The target is Mb2922c, a UPF0102 family protein from Mycobacterium bovis. The binding site combines its N-terminal helical region with a stretch of strand and loop near its C-terminus.

Target sequence: MTTLKTMTRVQLGAMGEALAVDYLTSMGLRILNRNWRCRYGELDVIACDAATRTVVFVEVKTRTGDGYGGLAHAVTERKVRRLRRLAGLWLADQEERWAAVRIDVIGVRVGPKNSGRTPELTHLQGIG

The binder is a 66-residue minibinder with a short N-terminal loop and two helices.

Starting sequence: EIPITIPALLRIEKKMKAKAKRDAKRKIKATGSKKKIKQIKKDYREELKSFKELFQDVINDNKANQ

Modelled complex:
């Protein structure tokens, strides 16, 4: 039994990101980067859709309970603006050009423990 | 919403363990200190234990709810 809430949170985030990447790959997207960092912040997952030449910046949010606020409440205009700025920095560092840019959110809910709820993934496309 | 299946959880656990192993090897190669290498190996074993416990908890909840 794990006794470290902080360690559980970090490992839960890693699990959620891995699940999100597995999902994105199953949808036909190619993963370009994970956990891209720069001086101003980080981007969780960067993927592309080759058919439409769209680069997709994906924010992954993992929760263990009903911490209800939904994905809509977890994604503010301020957060979207920050993600767009970081996306721009990543794009400026690339030689390849894409026809479109998209920002997505994937929520991964695991638990609550003994809740009777199956773990779930929610994908909100094009939030900004 | 998309249900997360037990096969998906098992696949991801395997991938995360493999990544942890690669990351530990990279850290060991990047240092010449025997003391740091011992700590890296200890951290790796603890990380693996945490993964096993986390995935087991999630899988057990999934099975109990079937």
């Amino acid at each position: 039994m794990t006794t470290l809430k902080t360690m559980t949170r970090v490992q839960l985030g890693a699990m959620g990101e891995a699940l999100a990447v597995d999902y994105l790959t199953s949808m036909g997207l190619r993963i370009l980067n994970r956990n891209w960092r720069c001086r101003y912040g980080e981007l969780d997952v960067i993927a592309c859709d080759a058919a439409t030449r769209t680069v997709v910046f994906v924010e992954v949010k993992t929760r263990t309970g009903d911490g209800y606020g939904g994905l809509a409440h977890a994604v503010t205009e301020r957060k979207v603006r920050r993600l767009r700025r970081l996306a721009g920095l990543w794009l400026a560092d690339q030689e390849e050009r894409w026809a479109a840019v998209r920002i997505d959110v994937i929520g991964v809910r695991v638990g609550p423990k003994n809740s009777g709820r199956t773990p779930e993934l929610t994908h909100l496309q094009g939030i900004g | 919403e998309i249900p997360i299946t037990i096969p998906a959880l098992l696949r991801i656990e395997k991938k995360m363990k493999a990544k942890a192993k690669r990351d530990a090897k990279r850290k060991i190669k990047a240092t010449g200190s025997k003391k740091k290498i011992k700590q890296i190996k200890k951290d790796y074993r603890e990380e693996l234990k945490s993964f096993k416990e986390l995935f087991q908890d999630v899988i057990n909840d999934n099975k109990a709810n079937q």

At the outset, binder Ile2 and Ile4 form backbone hydrogen bonds with target Leu121 and Pro119. The binder's first helix lies against target Ala18, Leu19 and Asp22, while its second runs past target Gln11 and Met15 to the loop around Asn114.

All structures and binding outcomes here are computed, and none has been tested experimentally. Each mutant is made from, and compared with, the best design so far, called the incumbent.

## Mutant 1: position 58

With Val58→Ala, the binder is predicted to bind much more tightly. Valine in the second helix rests against target Met15 and Val110, whereas alanine only grazes Met15 and Pro119. Elsewhere, binder Glu47 and Ser50 reach target Gln11, and binder Asp61 gains a hydrogen bond to the target's Ser115 backbone. The smaller side chain probably lets the whole helix settle closer. This mutant becomes the incumbent.

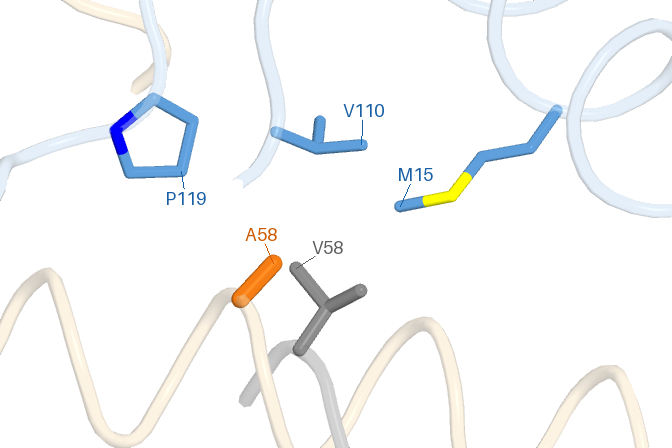
Val58→Ala, with the old side chain in gray, the new one in orange, and target Met15, Val110 and Pro119 in blue. These views use one predicted model apiece and draw its polar contacts as dashes; the text counts only contacts that most of the models share.

## Mutant 2: position 2

One would expect the Ile2→Trp mutant to bind far more weakly than the incumbent. Tryptophan keeps the contact with target Tyr23 and the backbone bond to Leu121, and adds packing against Leu121, but binder Glu1 comes off target Glu120. The bulky ring may disturb the N-terminal loop, although the contacts hardly explain so large a loss.

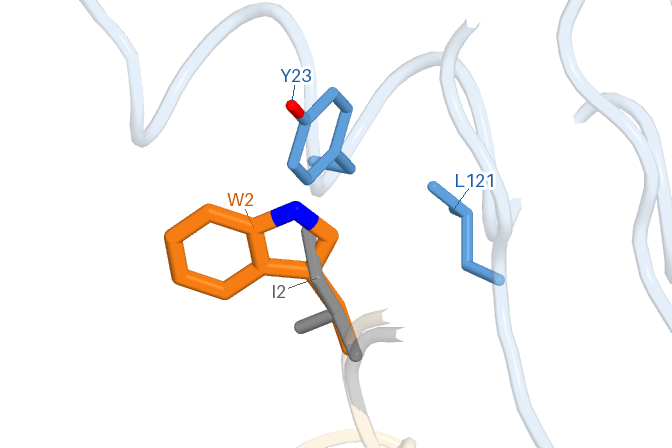
Ile2→Trp beside target Tyr23 and Leu121.

## Mutant 3: positions 2, 51, 58 and 62

With Ile2→Met + Phe51→Ala + Ala58→Leu + Asn62→Arg, predicted affinity falls sharply. No reliable pose emerges, so the new contacts are unknown. Leucine returns bulk to a position where trimming helped, and alanine removes the ring that lay against target Gln11. Either could matter, but neither is separated from the other substitutions.

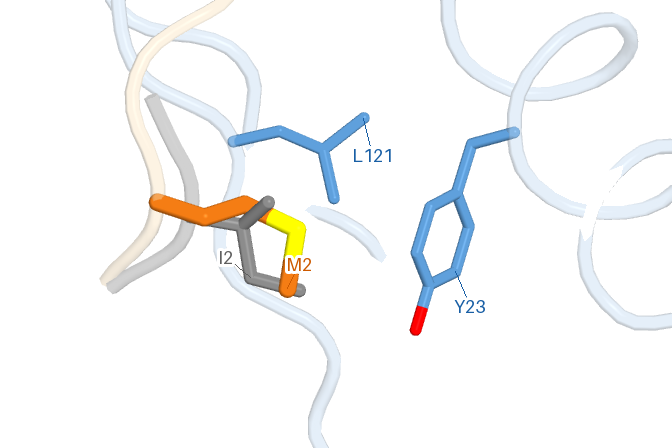
Ile2→Met with target Tyr23 and Leu121.

## Mutant 4: positions 9, 50, 51 and 54

In modeled binding, Leu9→Phe + Ser50→Thr + Phe51→Trp + Leu54→Val underperforms the incumbent by a wide margin. The larger rings reach further, binder Phe9 to target Pro119 and binder Trp51 to target Met7 and Met15. However, position 54 trades target Gln11 and Leu12 for Met7 and Met15, and the threonine only brushes Gln11. Binder Met16 and Glu47 also lose contacts, suggesting that the helices sit less well.

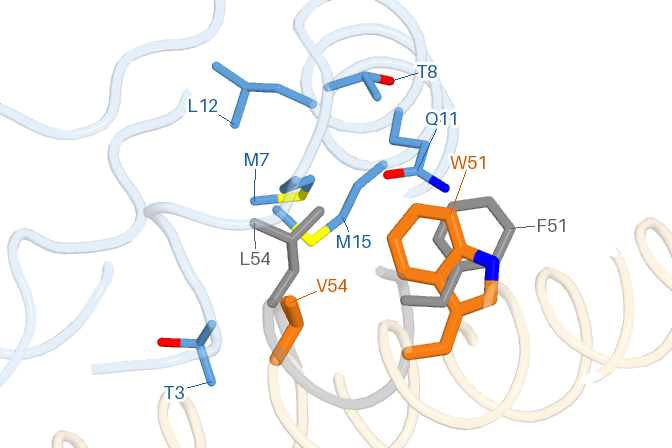
Leu54→Val and Phe51→Trp among target Met7, Gln11, Leu12 and Met15.

## Mutant 5: positions 2, 3, 8 and 11

The binder carrying Ile2→Ala + Pro3→His + Ala8→His + Arg11→Lys is predicted to bind much more loosely. Lysine preserves the salt bridge to target Asp22, which binder His8, like the alanine before it, scarcely meets. Binder His3 lies against target Thr118 and Glu120, but position 2 loses target Tyr23. Losing that hydrophobic contact, along with proline's rigidity, may loosen the N-terminal loop.

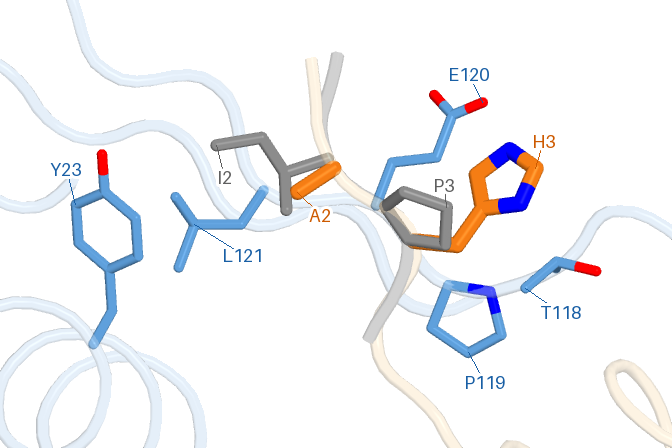
Ile2→Ala and Pro3→His with target Tyr23 and Thr118 through Leu121.

## Mutant 6: positions 47, 50, 54 and 55

One would expect Glu47→Arg + Ser50→Asp + Leu54→Ile + Phe55→Ser to weaken binding greatly. The mutant cannot be placed on the target with confidence. In the incumbent, these positions cover target Gln11, Leu12 and Met15, so altered charges, different branching and the loss of a hydrophobic ring all fall on one binding face. Their separate effects are unknown.

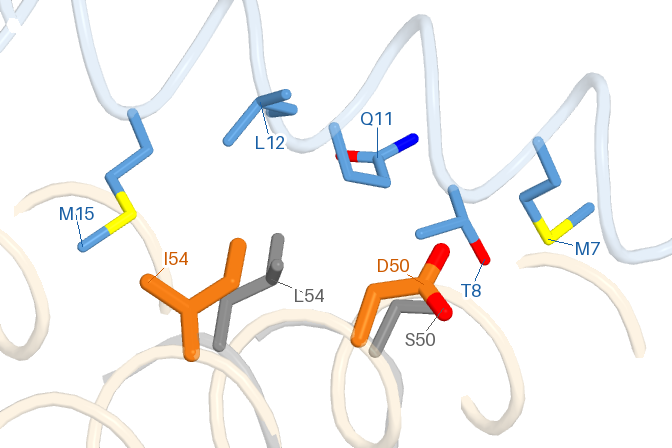
Leu54→Ile and Ser50→Asp, overlaid on the incumbent's pose, near target Met7, Gln11, Leu12 and Met15.

## Mutant 7: positions 47 and 65

With Glu47→Gln + Asn65→Tyr, computed affinity falls. Glutamine still meets target Gln11. Binder Asn65 lies against target Gly116 and hydrogen-bonds to Thr118, whereas tyrosine only skims both, and binder Asp61 also loses its packing against target Gly116. A compact polar side chain appears better suited to this loop, though the substitutions are not tested separately.

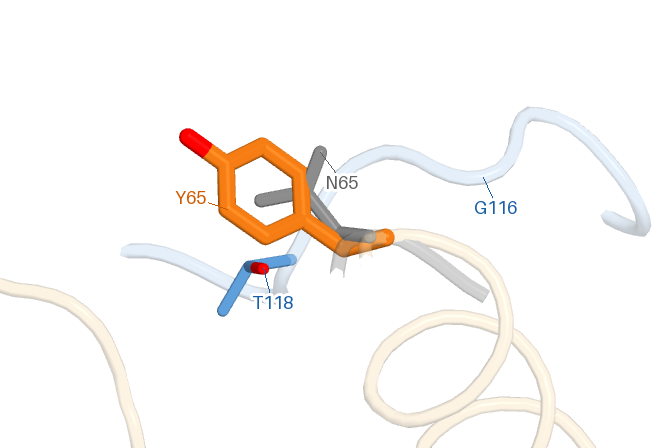
Asn65→Tyr beside target Gly116 and Thr118.

## Mutant 8: position 61

The Asp61→Thr mutant underperforms the incumbent in predicted binding. Aspartate hydrogen-bonds to the backbone of target Asn114, Ser115 and Gly116, while threonine gives up those bonds and rests against Arg117 and Pro119. A carboxylate is well suited to gathering a loop's backbone amides. A new bond from binder Asn65 to target Gly116 apparently does not make up the difference.

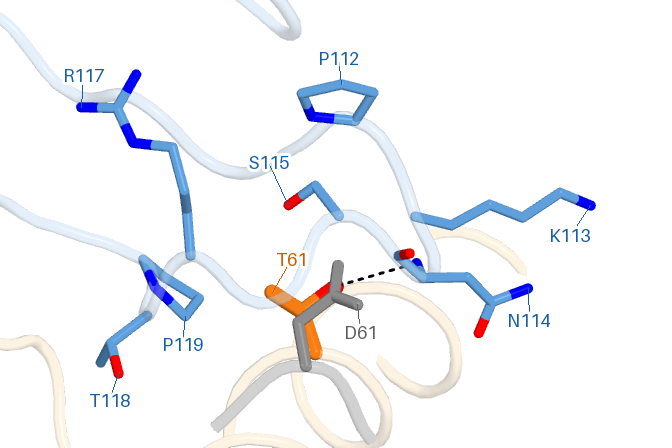
Asp61→Thr at the target loop, including Asn114, Ser115, Arg117 and Pro119.

## Mutant 9: positions 1 and 46

With Glu1→Ser + Glu46→Leu, the binder is predicted to bind more tightly. Serine removes a negative charge beside target Glu120, hydrogen-bonds to it and also touches Thr122. At position 46, glutamate meets only target Met7, while leucine also covers Thr2, Thr3 and Leu4. Binder Glu47 gains a hydrogen bond to target Gln11. Charge relief and broader packing may both contribute, and the pair is carried forward in the new incumbent.

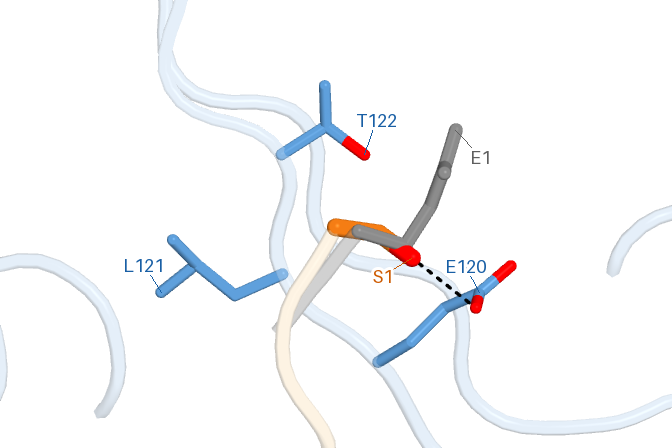
Glu1→Ser with target Glu120, Leu121 and Thr122.

## Mutant 10: positions 12 and 46

One would expect the Ile12→Val + Leu46→Gln mutant to bind about as tightly as the incumbent. Valine keeps isoleucine's contacts with target Ala18, Leu19 and Asp22. Glutamine retains only target Met7, and binder Glu47 loses its hydrogen bond to target Gln11. The contacts do not explain why these losses cost so little. The incumbent stays.

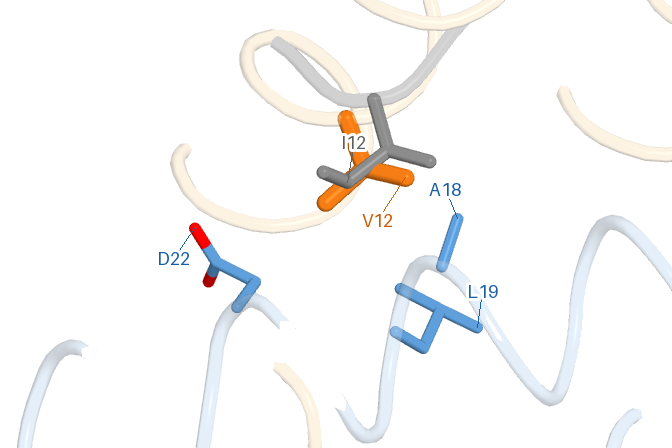
Ile12→Val against target Ala18, Leu19 and Asp22.

## Mutant 11: position 62

With Asn62→Val, predicted affinity stays roughly where it was. Asparagine sits at the fringe of target Thr118 and Pro119, while valine makes a fuller nonpolar contact with the proline ring. Neighboring binder Asp61 loses part of its hold on the target loop, including the bond to Ser115, so gain and loss may cancel. The incumbent is unchanged.

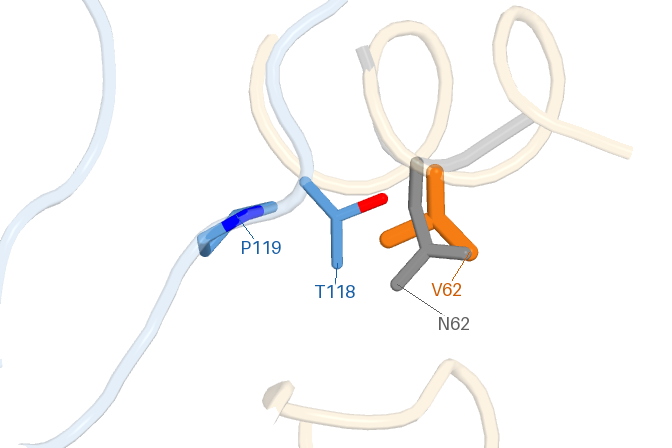
Asn62→Val near target Thr118 and Pro119.

## Mutant 12: positions 9, 16, 57 and 66

The modeled binding of Leu9→Phe + Met16→Ala + Asp57→Glu + Gln66→Ser falls far short of the incumbent's. There is no dependable pose to interpret. In the incumbent, binder Met16 covers target Ala14, Met15 and Ala18, and binder Leu9 meets target Leu19. Shrinking one while enlarging the other could spoil the first helix's fit, but the cause remains unresolved.

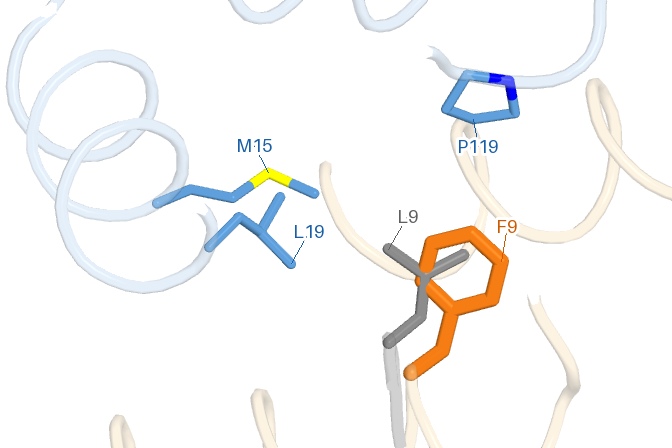
Leu9→Phe, overlaid on the incumbent's pose, with target Met15, Leu19 and Pro119.

## Mutant 13: positions 55 and 57

The binder carrying Phe55→Val + Asp57→Asn is predicted to bind much like the incumbent. Valine still touches target Met15 and asparagine still touches target Lys113, suggesting that neither the ring nor the charge is essential. Hydrogen bonds shift elsewhere, with binder Ser50 gaining target Thr8 as a partner and binder Glu47 losing its bond to target Gln11. The incumbent is retained.

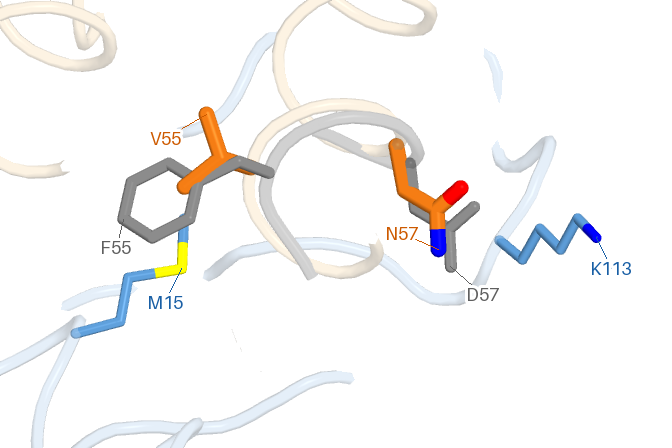
Phe55→Val and Asp57→Asn with target Met15 and Lys113.

## Mutant 14: positions 12 and 54

One would expect Ile12→Asn + Leu54→Tyr to make binding far weaker. Asparagine hydrogen-bonds to the target's Met15 backbone but gives up Ala18 and Asp22. Tyrosine leaves target Thr8, Gln11 and Leu12 and reaches Met7 and Val110, bonding to the latter's backbone. Binder Leu9 and Leu46 also lose packing. The new hydrogen bonds seem poor compensation for well-fitted aliphatic side chains.

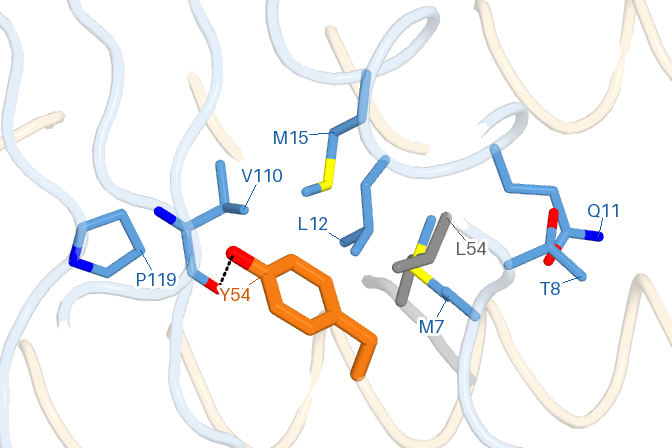
Leu54→Tyr among target Met7, Thr8, Gln11, Leu12, Met15 and Val110.

## Mutant 15: positions 12 and 46

With Ile12→Trp + Leu46→Gly, computed affinity drops steeply. The bound arrangement is too uncertain to show new contacts. Tryptophan may be too large for isoleucine's place against target Ala18, Leu19 and Asp22. Glycine removes the side chain covering the target's N-terminus and tends to destabilize helices, so either substitution could be responsible.

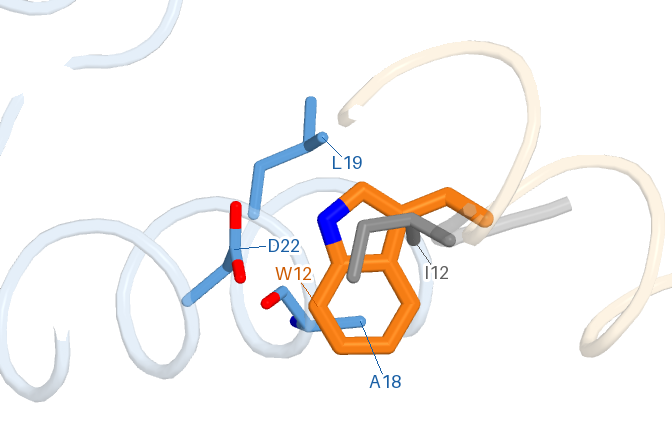
Ile12→Trp with target Ala18, Leu19 and Asp22.

## Mutant 16: positions 12, 51, 55 and 62

In predicted binding, Ile12→Val + Phe51→Gln + Phe55→Val + Asn62→Val outperforms the incumbent. Glutamine keeps phenylalanine's contact with target Gln11 and adds a hydrogen bond to it. Binder Val12 holds target Ala18 and Leu19, binder Val55 only grazes target Met15, and binder Val62 rests on target Pro119, while binder Asp61 loses some loop contacts.

Each valine has appeared in a mutant with little predicted effect, which makes the glutamine pairing an attractive explanation. It is not isolated, however, and the substitutions may work together. All four enter the new incumbent.

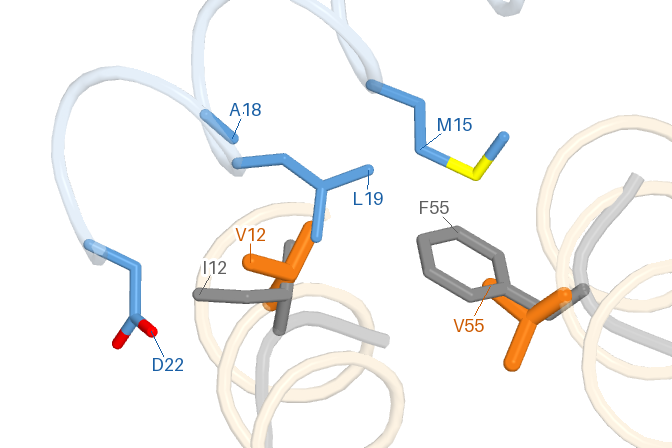
Ile12→Val and Phe55→Val with target Met15, Ala18, Leu19 and Asp22.

## Mutant 17: position 2

With Ile2→Leu, the binder is expected to bind about as well as the incumbent. Leucine loses the packing against target Leu121 but keeps the backbone bond to it and the contact with Tyr23. An aliphatic side chain of the same size seems sufficient here. The incumbent keeps isoleucine.

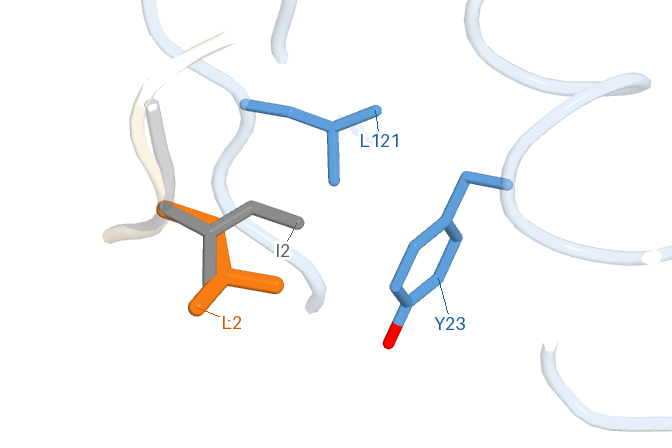
Ile2→Leu beside target Tyr23 and Leu121.

## Mutant 18: positions 2, 8, 49 and 50

One would expect the Ile2→His + Ala8→Leu + Lys49→Ile + Ser50→Ile mutant to bind more weakly than the incumbent. Histidine retains target Tyr23, and leucine presses against target Leu19 and Asp22. Contact with target Leu4 passes from position 49 to position 50. Meanwhile, binder Leu9 loses target Leu19, and binder Gln51 loses its packing against target Gln11. The added bulk may displace useful neighbors, and the mutant is not kept.

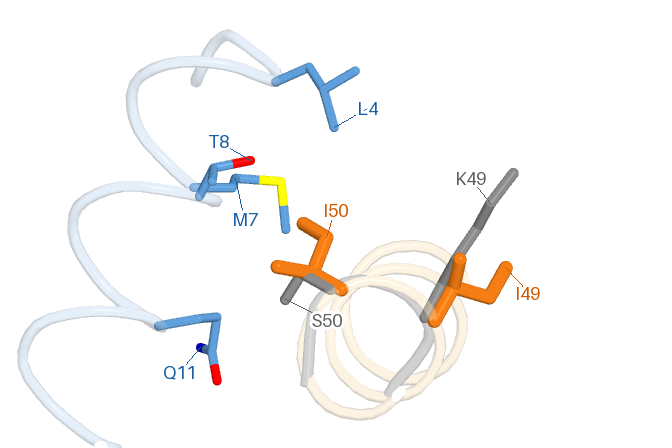
Ser50→Ile and Lys49→Ile near target Leu4, Met7, Thr8 and Gln11.

## The resulting design

Mutant 16 is the best overall and is predicted to bind far better than the starting design. It carries Glu1→Ser + Ile12→Val + Glu46→Leu + Phe51→Gln + Phe55→Val + Val58→Ala + Asn62→Val, and its interface is modeled with confidence.

Final sequence: SIPITIPALLRVEKKMKAKAKRDAKRKIKATGSKKKIKQIKKDYRLELKSQKELVQDAINDVKANQ

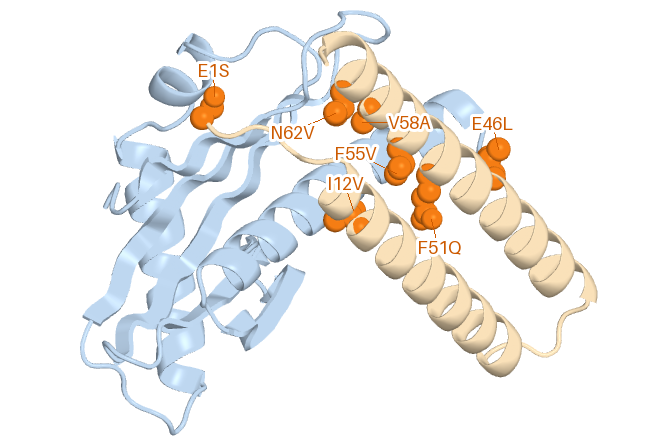
The final complex, with the target in pale blue, the binder in pale orange and side chains that differ from the start as orange spheres.

## What the target wants

The predictions favor an N-terminal loop that pairs its backbone with target Pro119 and Leu121, using Ile4 and either isoleucine or leucine at binder position 2. The best design also places a small, uncharged polar residue at position 1, beside target Glu120. On the first helix, it keeps leucine at 9, a modest aliphatic residue at 12 and methionine at 16, with a positive charge at 11 facing target Asp22.

On the second helix, the clearest preferences are for a small residue, alanine, at 58 and for aspartate at 61 against the target loop's backbone. Evidence from combined substitutions supports leucine at 46 and 54, polar residues at 47, 50 and 51 around target Gln11, and asparagine at 65. Valine is accommodated at 55 and 62.

The predictions argue against tryptophan at 2, extra bulk at 58 and threonine at 61. Less directly, they disfavor large rings at 9, 12, 54 and 65, and cutting back the side chains at 2 and 16. Added contacts tend not to pay when they displace those already holding the helices against the target.